# Refining a minibinder against a Micromonospora sigma factor

The target is a sigma factor, or possibly one domain of it, from an unclassified Micromonospora.

Target sequence: MTYEEFADMRLAPLLRYAVMLTGDPHQAQDLVQEAMVRVQLNWRRVARADSPERYVRRMLTNLAQWVAQHPGQVNPVR

Starting minibinder sequence: MTLEEAIKKAIAAYKETAEEVKKKGVDEKTLKAFEEGIKNFEEVAAKLAKGEVKFQDLKKASPVLWMTLLEGGEPKAARKALNAWVKVRVAARQ

In silico complex, binder last:
């Protein structure tokens, strides 16, 4: 499965999950965009996970929690 | 791929996607979102030519287009728009 195939299949459910986490569609869109950048850069690692979707959902949860604790700060890349 | 190449490809992808969804008769809100997204990318391209681009400029250029496409029943177009933007952000970090 390629990154593009994963993104095509999972973008909508990942966005809905991010809206649930943030309560704000604009923040959710920003979080999914950042998560998908990290997924593309690390696709070999993500693709080897038992569930790539669960891996990315966990990443979104961690990003949402970090943003909530550090308003206005830049997240570390990687 | 260079950041300039990624931005040029994103503009082309947005224009192509806009024409595809226009043929389906999507509402004016969706077409305005495409126009705003293209304008944002063109502004980033102009700043890049001047050596003035910052990462925050790329983040602000990200349009809300793909959510509007999802709500309008255009999931493939939404994924194309998002993927083009993701590639710009990846290139910016390299």
């Amino acid at each position: 499965m390629t990154y593009e195939e994963f993104a095509d299949m999972r973008l909508a459910p990942l966005l809905r999950y991010a809206v649930m986490l943030t309560g704000d569609p604009h923040q959710a869109q920003d979080l999914v965009q950042e998560a998908m950048v990290r997924v593309q850069l690390n696709w070999r690692r993500v693709a080897r996970a038992d569930s790539p979707e669960r891996y990315v959902r966990r990443m979104l949860t961690n990003l949402a929690q970090w943003v909530a604790q550090h308003p206005g700060q830049v997240n570390p890349v990687r | 791929m260079t950041l300039e190449e990624a931005i040029k490809k994103a503009i082309a992808a947005y224009k192509e996607t806009a024409e595809e969804v226009k043929k389906k008769g999507v509402d004016e809100k969706t077409l305005k979102a495409f126009e705003e997204g293209i304008k944002n990318f063109e502004e980033v391209a102009a700043k890049l030519a001047k050596g003035e681009v910052k990462f925050q400029d790329l983040k602000k250029a990200s349009p809300v287009l793909w959510m509007t496409l999802l709500e309008g029943g255009e999931p493939k177009a939404a994924r194309k728009a998002l993927n083009a933007w993701v590639k710009v952000r990846v290139a910016a970090r390299q």

The 94-residue binder rests its third and fourth helices on a helical face of the target. From helix 3, W66 lies against target L11, L15, Q29, V32 and Q33. From helix 4, L82, V86 and V90 cover a strip running from target L11 to L41, while R79 and R89 form salt bridges with target D8 and E34.

None of these binders was made or assayed, and all structures and binding effects are predictions. Mutations are always in the binder, and each candidate is compared with the baseline, the best design so far.

## 1. V90P and R93E

V90 packs against target V37, Q40 and L41. R93, in the loop beyond it, forms a salt bridge with target E34 and touches V37 and V77.

The candidate is predicted to bind worse, and its placement on the target is uncertain. Proline may disturb the end of helix 4 and glutamate may repel target E34, but the two effects cannot be separated.

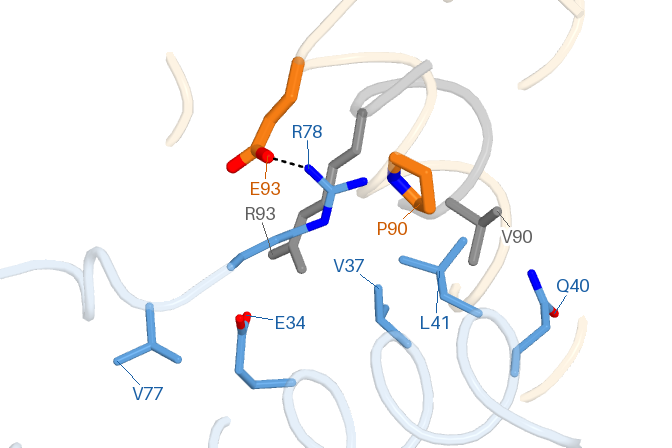
V90P and R93E near target E34, V37, Q40 and L41, with old side chains gray, new ones orange and target residues blue. These views use one predicted model apiece and draw its polar contacts as dashes; only those that persist from model to model count as bonds in the text.

## 2. V86L

V86, on helix 4, rests on target M36 and V37.

Predicted binding is about the same with leucine, so the baseline stays. L86 keeps M36 and exchanges V37 for Q33, which suggests that the site accepts a larger hydrophobic side chain without rewarding it.

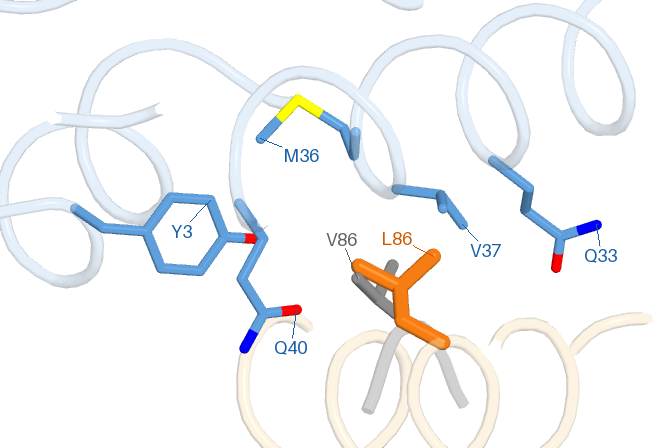
V86L beside target Q33, M36, V37 and Q40.

## 3. N83D

N83, on helix 4, only grazes target Y3 and A7.

This candidate is predicted to bind better and becomes the baseline. D83 lightly touches target Y3 and Q40, while binder W66 gains a hydrogen bond to target Q33. The aspartate's own contacts explain little, though it may subtly change how the helices settle.

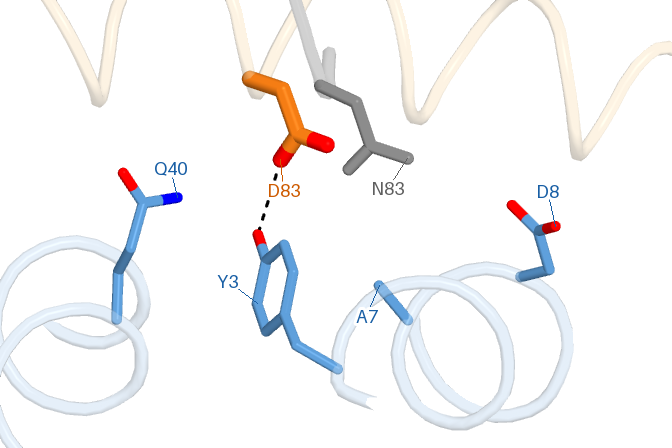
N83D with target Y3, A7, D8 and Q40.

## 4. L70Q

L70, on helix 3, covers target L11 and A12.

Glutamine is predicted to bind worse. Q70 makes no lasting contact, and binder W66 loses its packing on target Q29 and V32 and its hydrogen bond to Q33. New backbone hydrogen bonds to Q29 do not compensate. A polar amide probably cannot hold this nonpolar patch as leucine does.

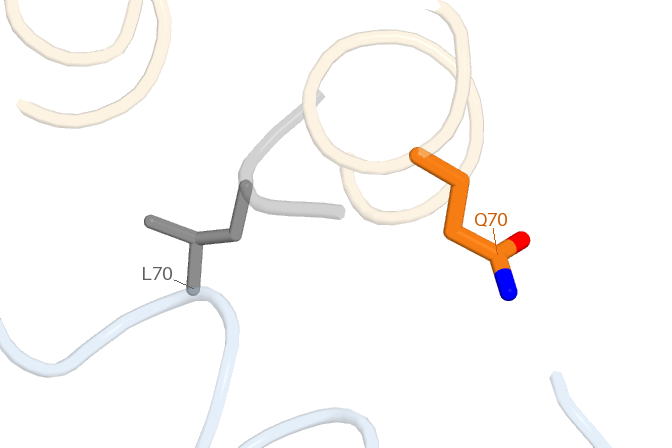
L70Q, with the old binder laid onto the new pose and no target residue near enough to draw.

## 5. L70V and L82R

Both leucines touch target L11, with L70 also reaching A12 and L82 reaching Q33.

The pair is predicted to bind far worse, and no reliable pose emerges. Valine shortens one side chain while arginine brings charge to the other position, so either could spoil the packing around target L11.

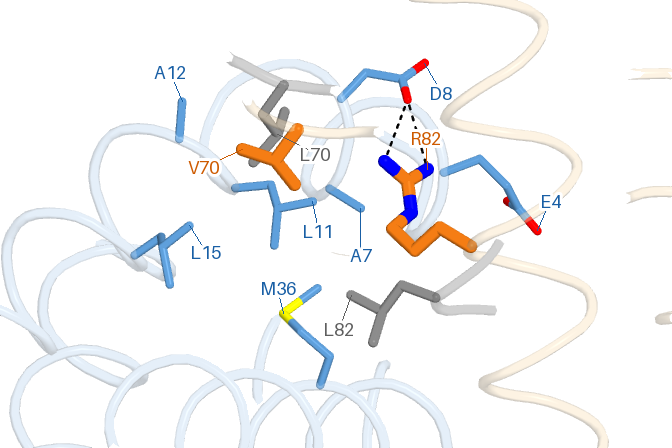
L70V and L82R around target L11, A12, L15 and M36.

## 6. A78S and L82S

A78, on helix 4, has no persistent contact with the target, whereas L82 lies on target L11 and Q33.

With two serines, the binder is predicted to bind far worse and cannot be placed with confidence. Loss of the leucine's nonpolar bulk is a plausible cause, although A78S could also weaken the helix.

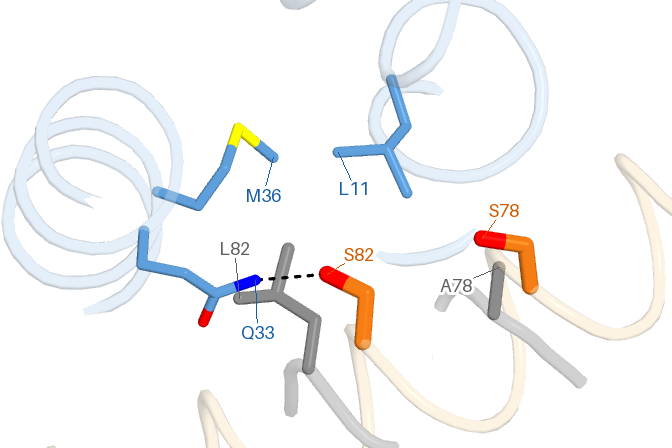
A78S and L82S near target L11, Q33 and M36.

## 7. R79E and V86L

In the baseline, R79 packs on target A7, D8 and L11 and forms a salt bridge with D8. V86 touches target M36, V37 and Q40.

Predicted binding is far worse, with no dependable pose. Because V86L alone was tolerated in the starting design, suspicion falls on R79E, which would set one negative charge against another at target D8.

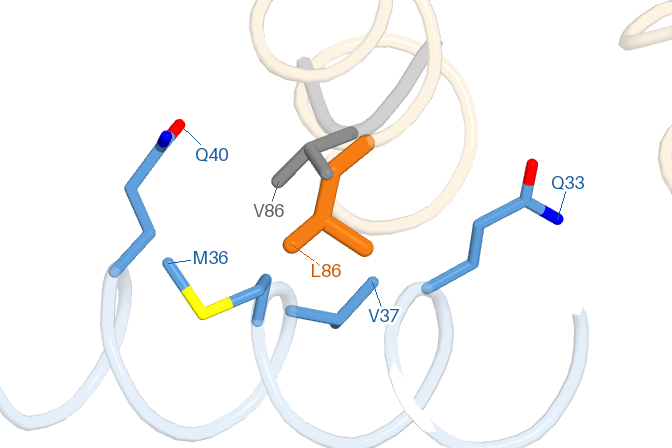
V86L near target Q33, M36, V37 and Q40, with the variant laid onto the earlier design's pose.

## 8. P63N and R79N

P63, on helix 3, just brushes target Q33, and R79 pairs with target D8.

These mutations are predicted to make binding worse. N63 hydrogen-bonds to target D30 and Q33, but binder W66 loses its hold on Q33. N79 touches target A7 and keeps only a hydrogen bond to D8. The lost salt bridge and the displaced tryptophan may both contribute.

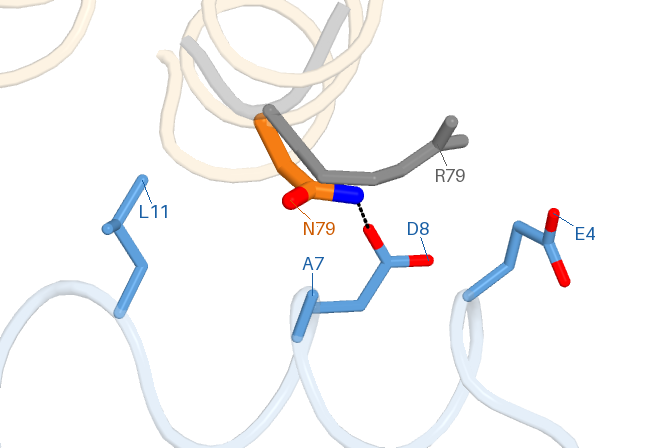
R79N beside target E4, A7, D8 and L11.

## 9. V64L

V64, on helix 3, makes only glancing contact with target Q29.

The leucine variant is predicted to bind worse. Yet L64 packs on Q29, and the backbones of binder residues 63 and 64 both hydrogen-bond to it. These added contacts do not explain the decline.

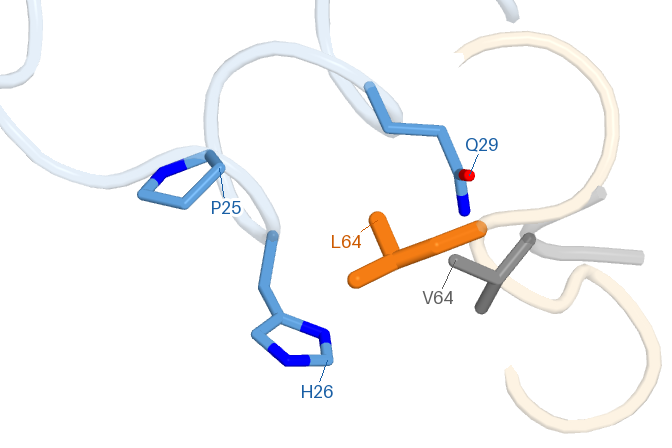
V64L with target P25, H26 and Q29.

## 10. L82K

L82, packed against target L11 and Q33, now changes alone.

Lysine is predicted to bind far worse, leaving the pose unresolved. The likely reason is the cost of burying a charge where leucine supplied a nonpolar surface. This mutation could also help explain the earlier pairs that removed L82.

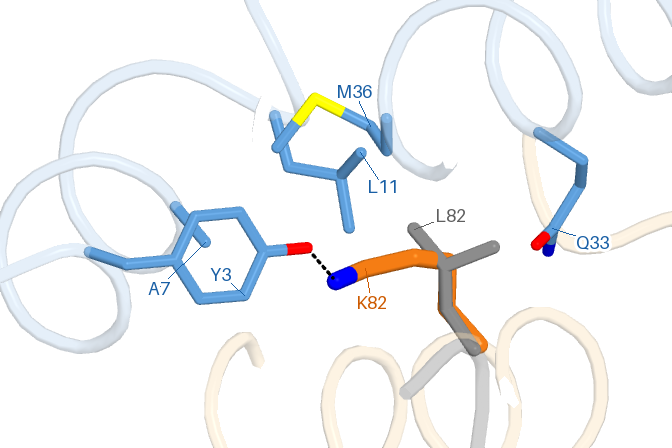
L82K among target Y3, A7, L11, Q33 and M36.

## 11. P63R and R89P

P63 has only slight contact with target Q33. R89, late in helix 4, forms a salt bridge with target E34 and packs on V37.

The candidate is predicted to bind far better, and both mutations enter the baseline. R63 lies along target Q29 and D30, forms a salt bridge with D30, and hydrogen-bonds to the backbone of H26. Its own backbone bonds to Q33. P89 retains V37 but gives up E34, while binder D83 gains a hydrogen bond to target Q40 and V86 reaches L41. The polar network at position 63 is an attractive explanation, but neither mutation is tested alone.

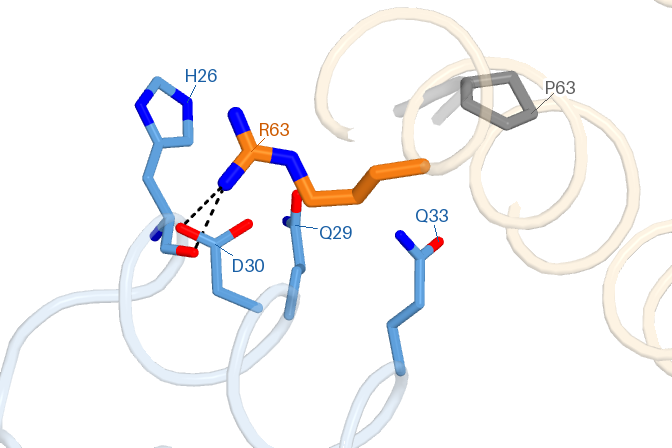
P63R beside target H26, Q29, D30 and Q33.

## 12. D83P

D83 now packs on target Y3 and hydrogen-bonds to Y3 and Q40.

With proline here, the design is predicted to bind far worse. P83 touches target Q33 and V37 instead, while binder W85 loses Q33 and V86 loses V37 and Q40. Proline cannot make the aspartate's hydrogen bonds and probably distorts the middle of helix 4, shifting its contacts.

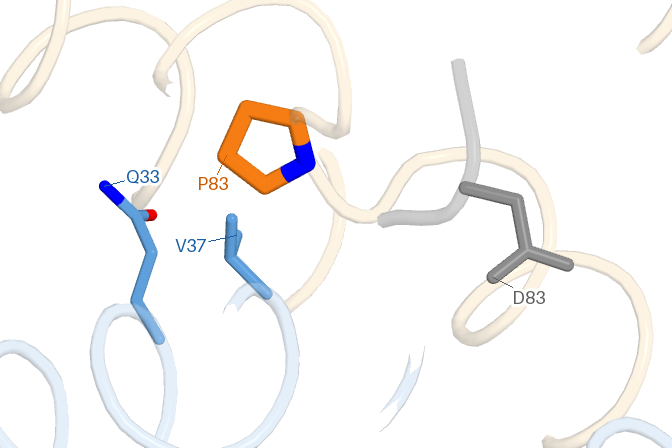
D83P near target Q33 and V37, with the old binder laid onto the new pose.

## 13. R63Q

R63 spans target H26, Q29, D30 and Q33, including the salt bridge to D30.

Predicted binding is essentially unchanged, and arginine is kept. Q63 hydrogen-bonds to D30 and packs on D30 and Q33. A neutral polar side chain apparently serves as well, so the salt bridge seems dispensable.

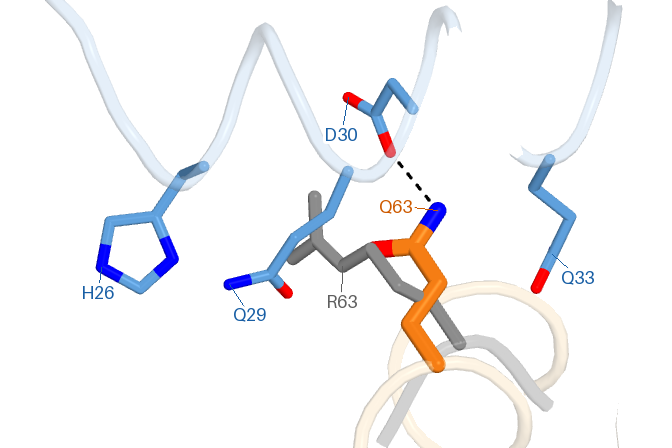
R63Q with target H26, Q29, D30 and Q33.

## 14. L82K

The lysine mutation is repeated in the newer baseline, where L82 rests on target L11 and M36.

Again it is predicted to bind far worse. K82 keeps M36 and hydrogen-bonds to target Y3, but leaves L11. Binder R63 and D83 also lose hydrogen bonds to target Q33 and Q40, respectively. A new polar contact appears to be a poor exchange for hydrophobic packing here.

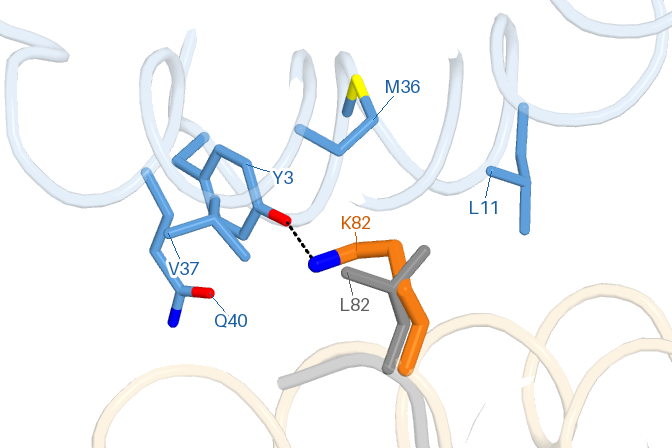
L82K near target Y3, L11, M36, V37 and Q40.

## 15. M67V and R93G

M67, on helix 3, touches target L15 and Q29. R93 now packs on the target's terminal R78 and hydrogen-bonds to its backbone.

Together the mutations are predicted to bind better, and they join the baseline. V67 keeps only Q29, G93 makes no regular contact, and binder R79 gains packing on target Y3. Smaller side chains might let the helices seat more comfortably, but the contacts offer no clear explanation and neither mutation can take the credit.

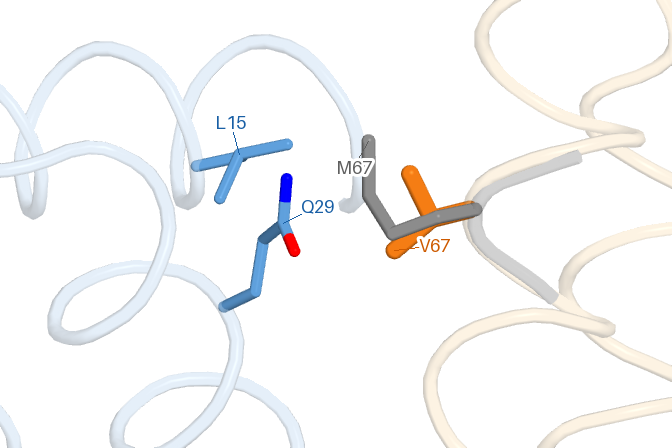
M67V beside target L15 and Q29.

## 16. R63M and L70F

R63 makes polar contacts with target H26, D30 and Q33, while L70 covers target L11 and A12.

This combination is predicted to bind far worse. M63 packs on H26, Q29 and D30 without hydrogen bonding. F70 extends to target L15, and binder L82 loses L11. Lost polar bonds at position 63, crowding by the aromatic ring, or both may be responsible.

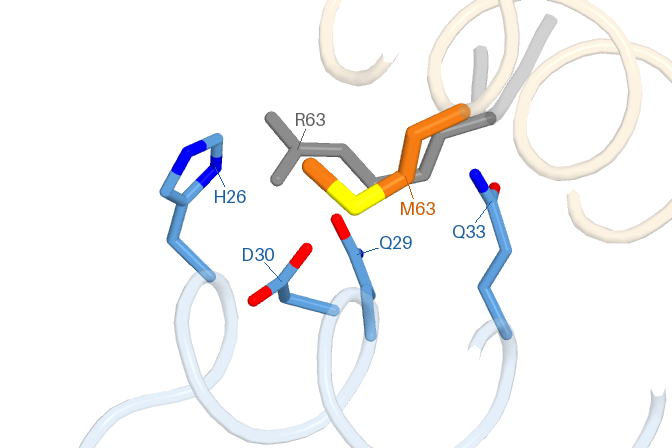
R63M with target H26, Q29, D30 and Q33.

## 17. P75A

P75, early in helix 4, sits at the fringe of the interface, scarcely meeting target D8.

Alanine leaves predicted binding about level and is not adopted. A75 is just as peripheral, which probably explains the indifference, although binder D83 regains its hydrogen bond to target Q40.

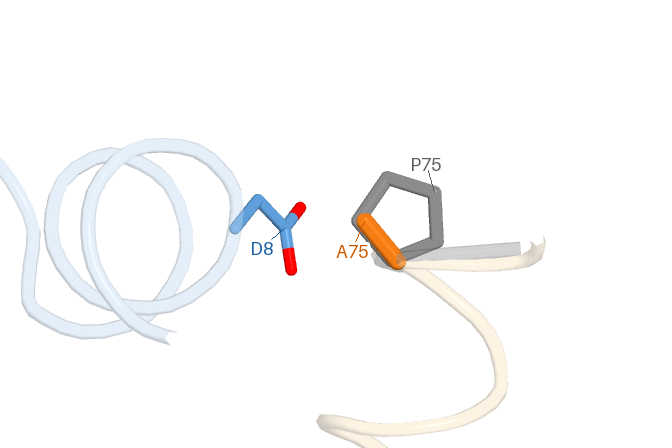
P75A near target D8.

## 18. L82R

L82 lies against target L11 and M36, and this time arginine is introduced alone.

The candidate is predicted to bind far worse and has no trustworthy pose. As with lysine, a long, charged side chain seems unable to replace leucine on this nonpolar surface.

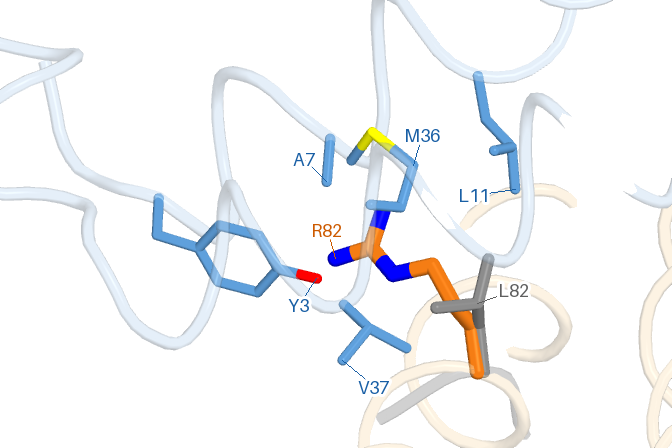
L82R near target Y3, L11, M36 and V37, with the variant laid onto the earlier design's pose.

## The resulting design

The best design is candidate 15, carrying P63R, M67V, N83D, R89P and R93G. Its interface is modelled with confidence, and it is predicted to bind far better than the starting design.

Final sequence: MTLEEAIKKAIAAYKETAEEVKKKGVDEKTLKAFEEGIKNFEEVAAKLAKGEVKFQDLKKASRVLWVTLLEGGEPKAARKALDAWVKVPVAAGQ

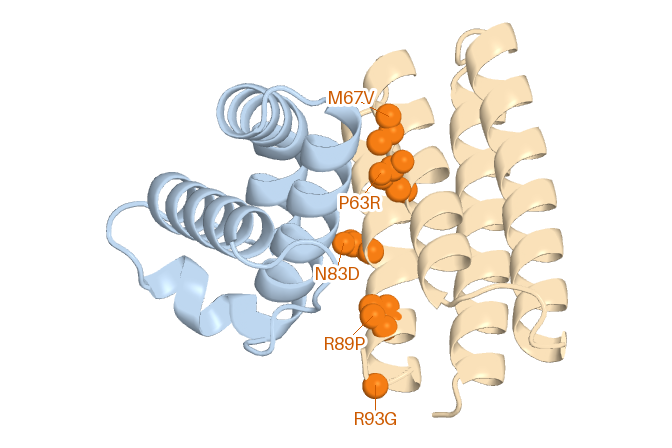
The final complex, with the target pale blue, the binder pale orange and side chains that differ from the start shown as orange spheres.

## What this target wants from a binder

The predictions favor a hydrophobic center around target L11, supplied by binder L70 and L82. Leucine 82 has the strongest support, since every polar or charged replacement is predicted to bind far worse. Binder W66 lies alongside, hydrogen-bonding to target Q33, although it is never mutated. V86 and V90 extend the packing toward target V37 and L41, and leucine is tolerated at 86 in the starting design.

Around this center, the predictions favor polar partners: arginine or glutamine at 63 for target D30, aspartate at 83 near target Y3 and, less certainly, arginine at 79 for target D8. They argue against charge at 82, glutamine at 70, proline at 83 and probably an acid facing target D8. Extra contacts alone are no guide, as V64L shows, and the final design does without the original salt bridges from positions 89 and 93 to target E34.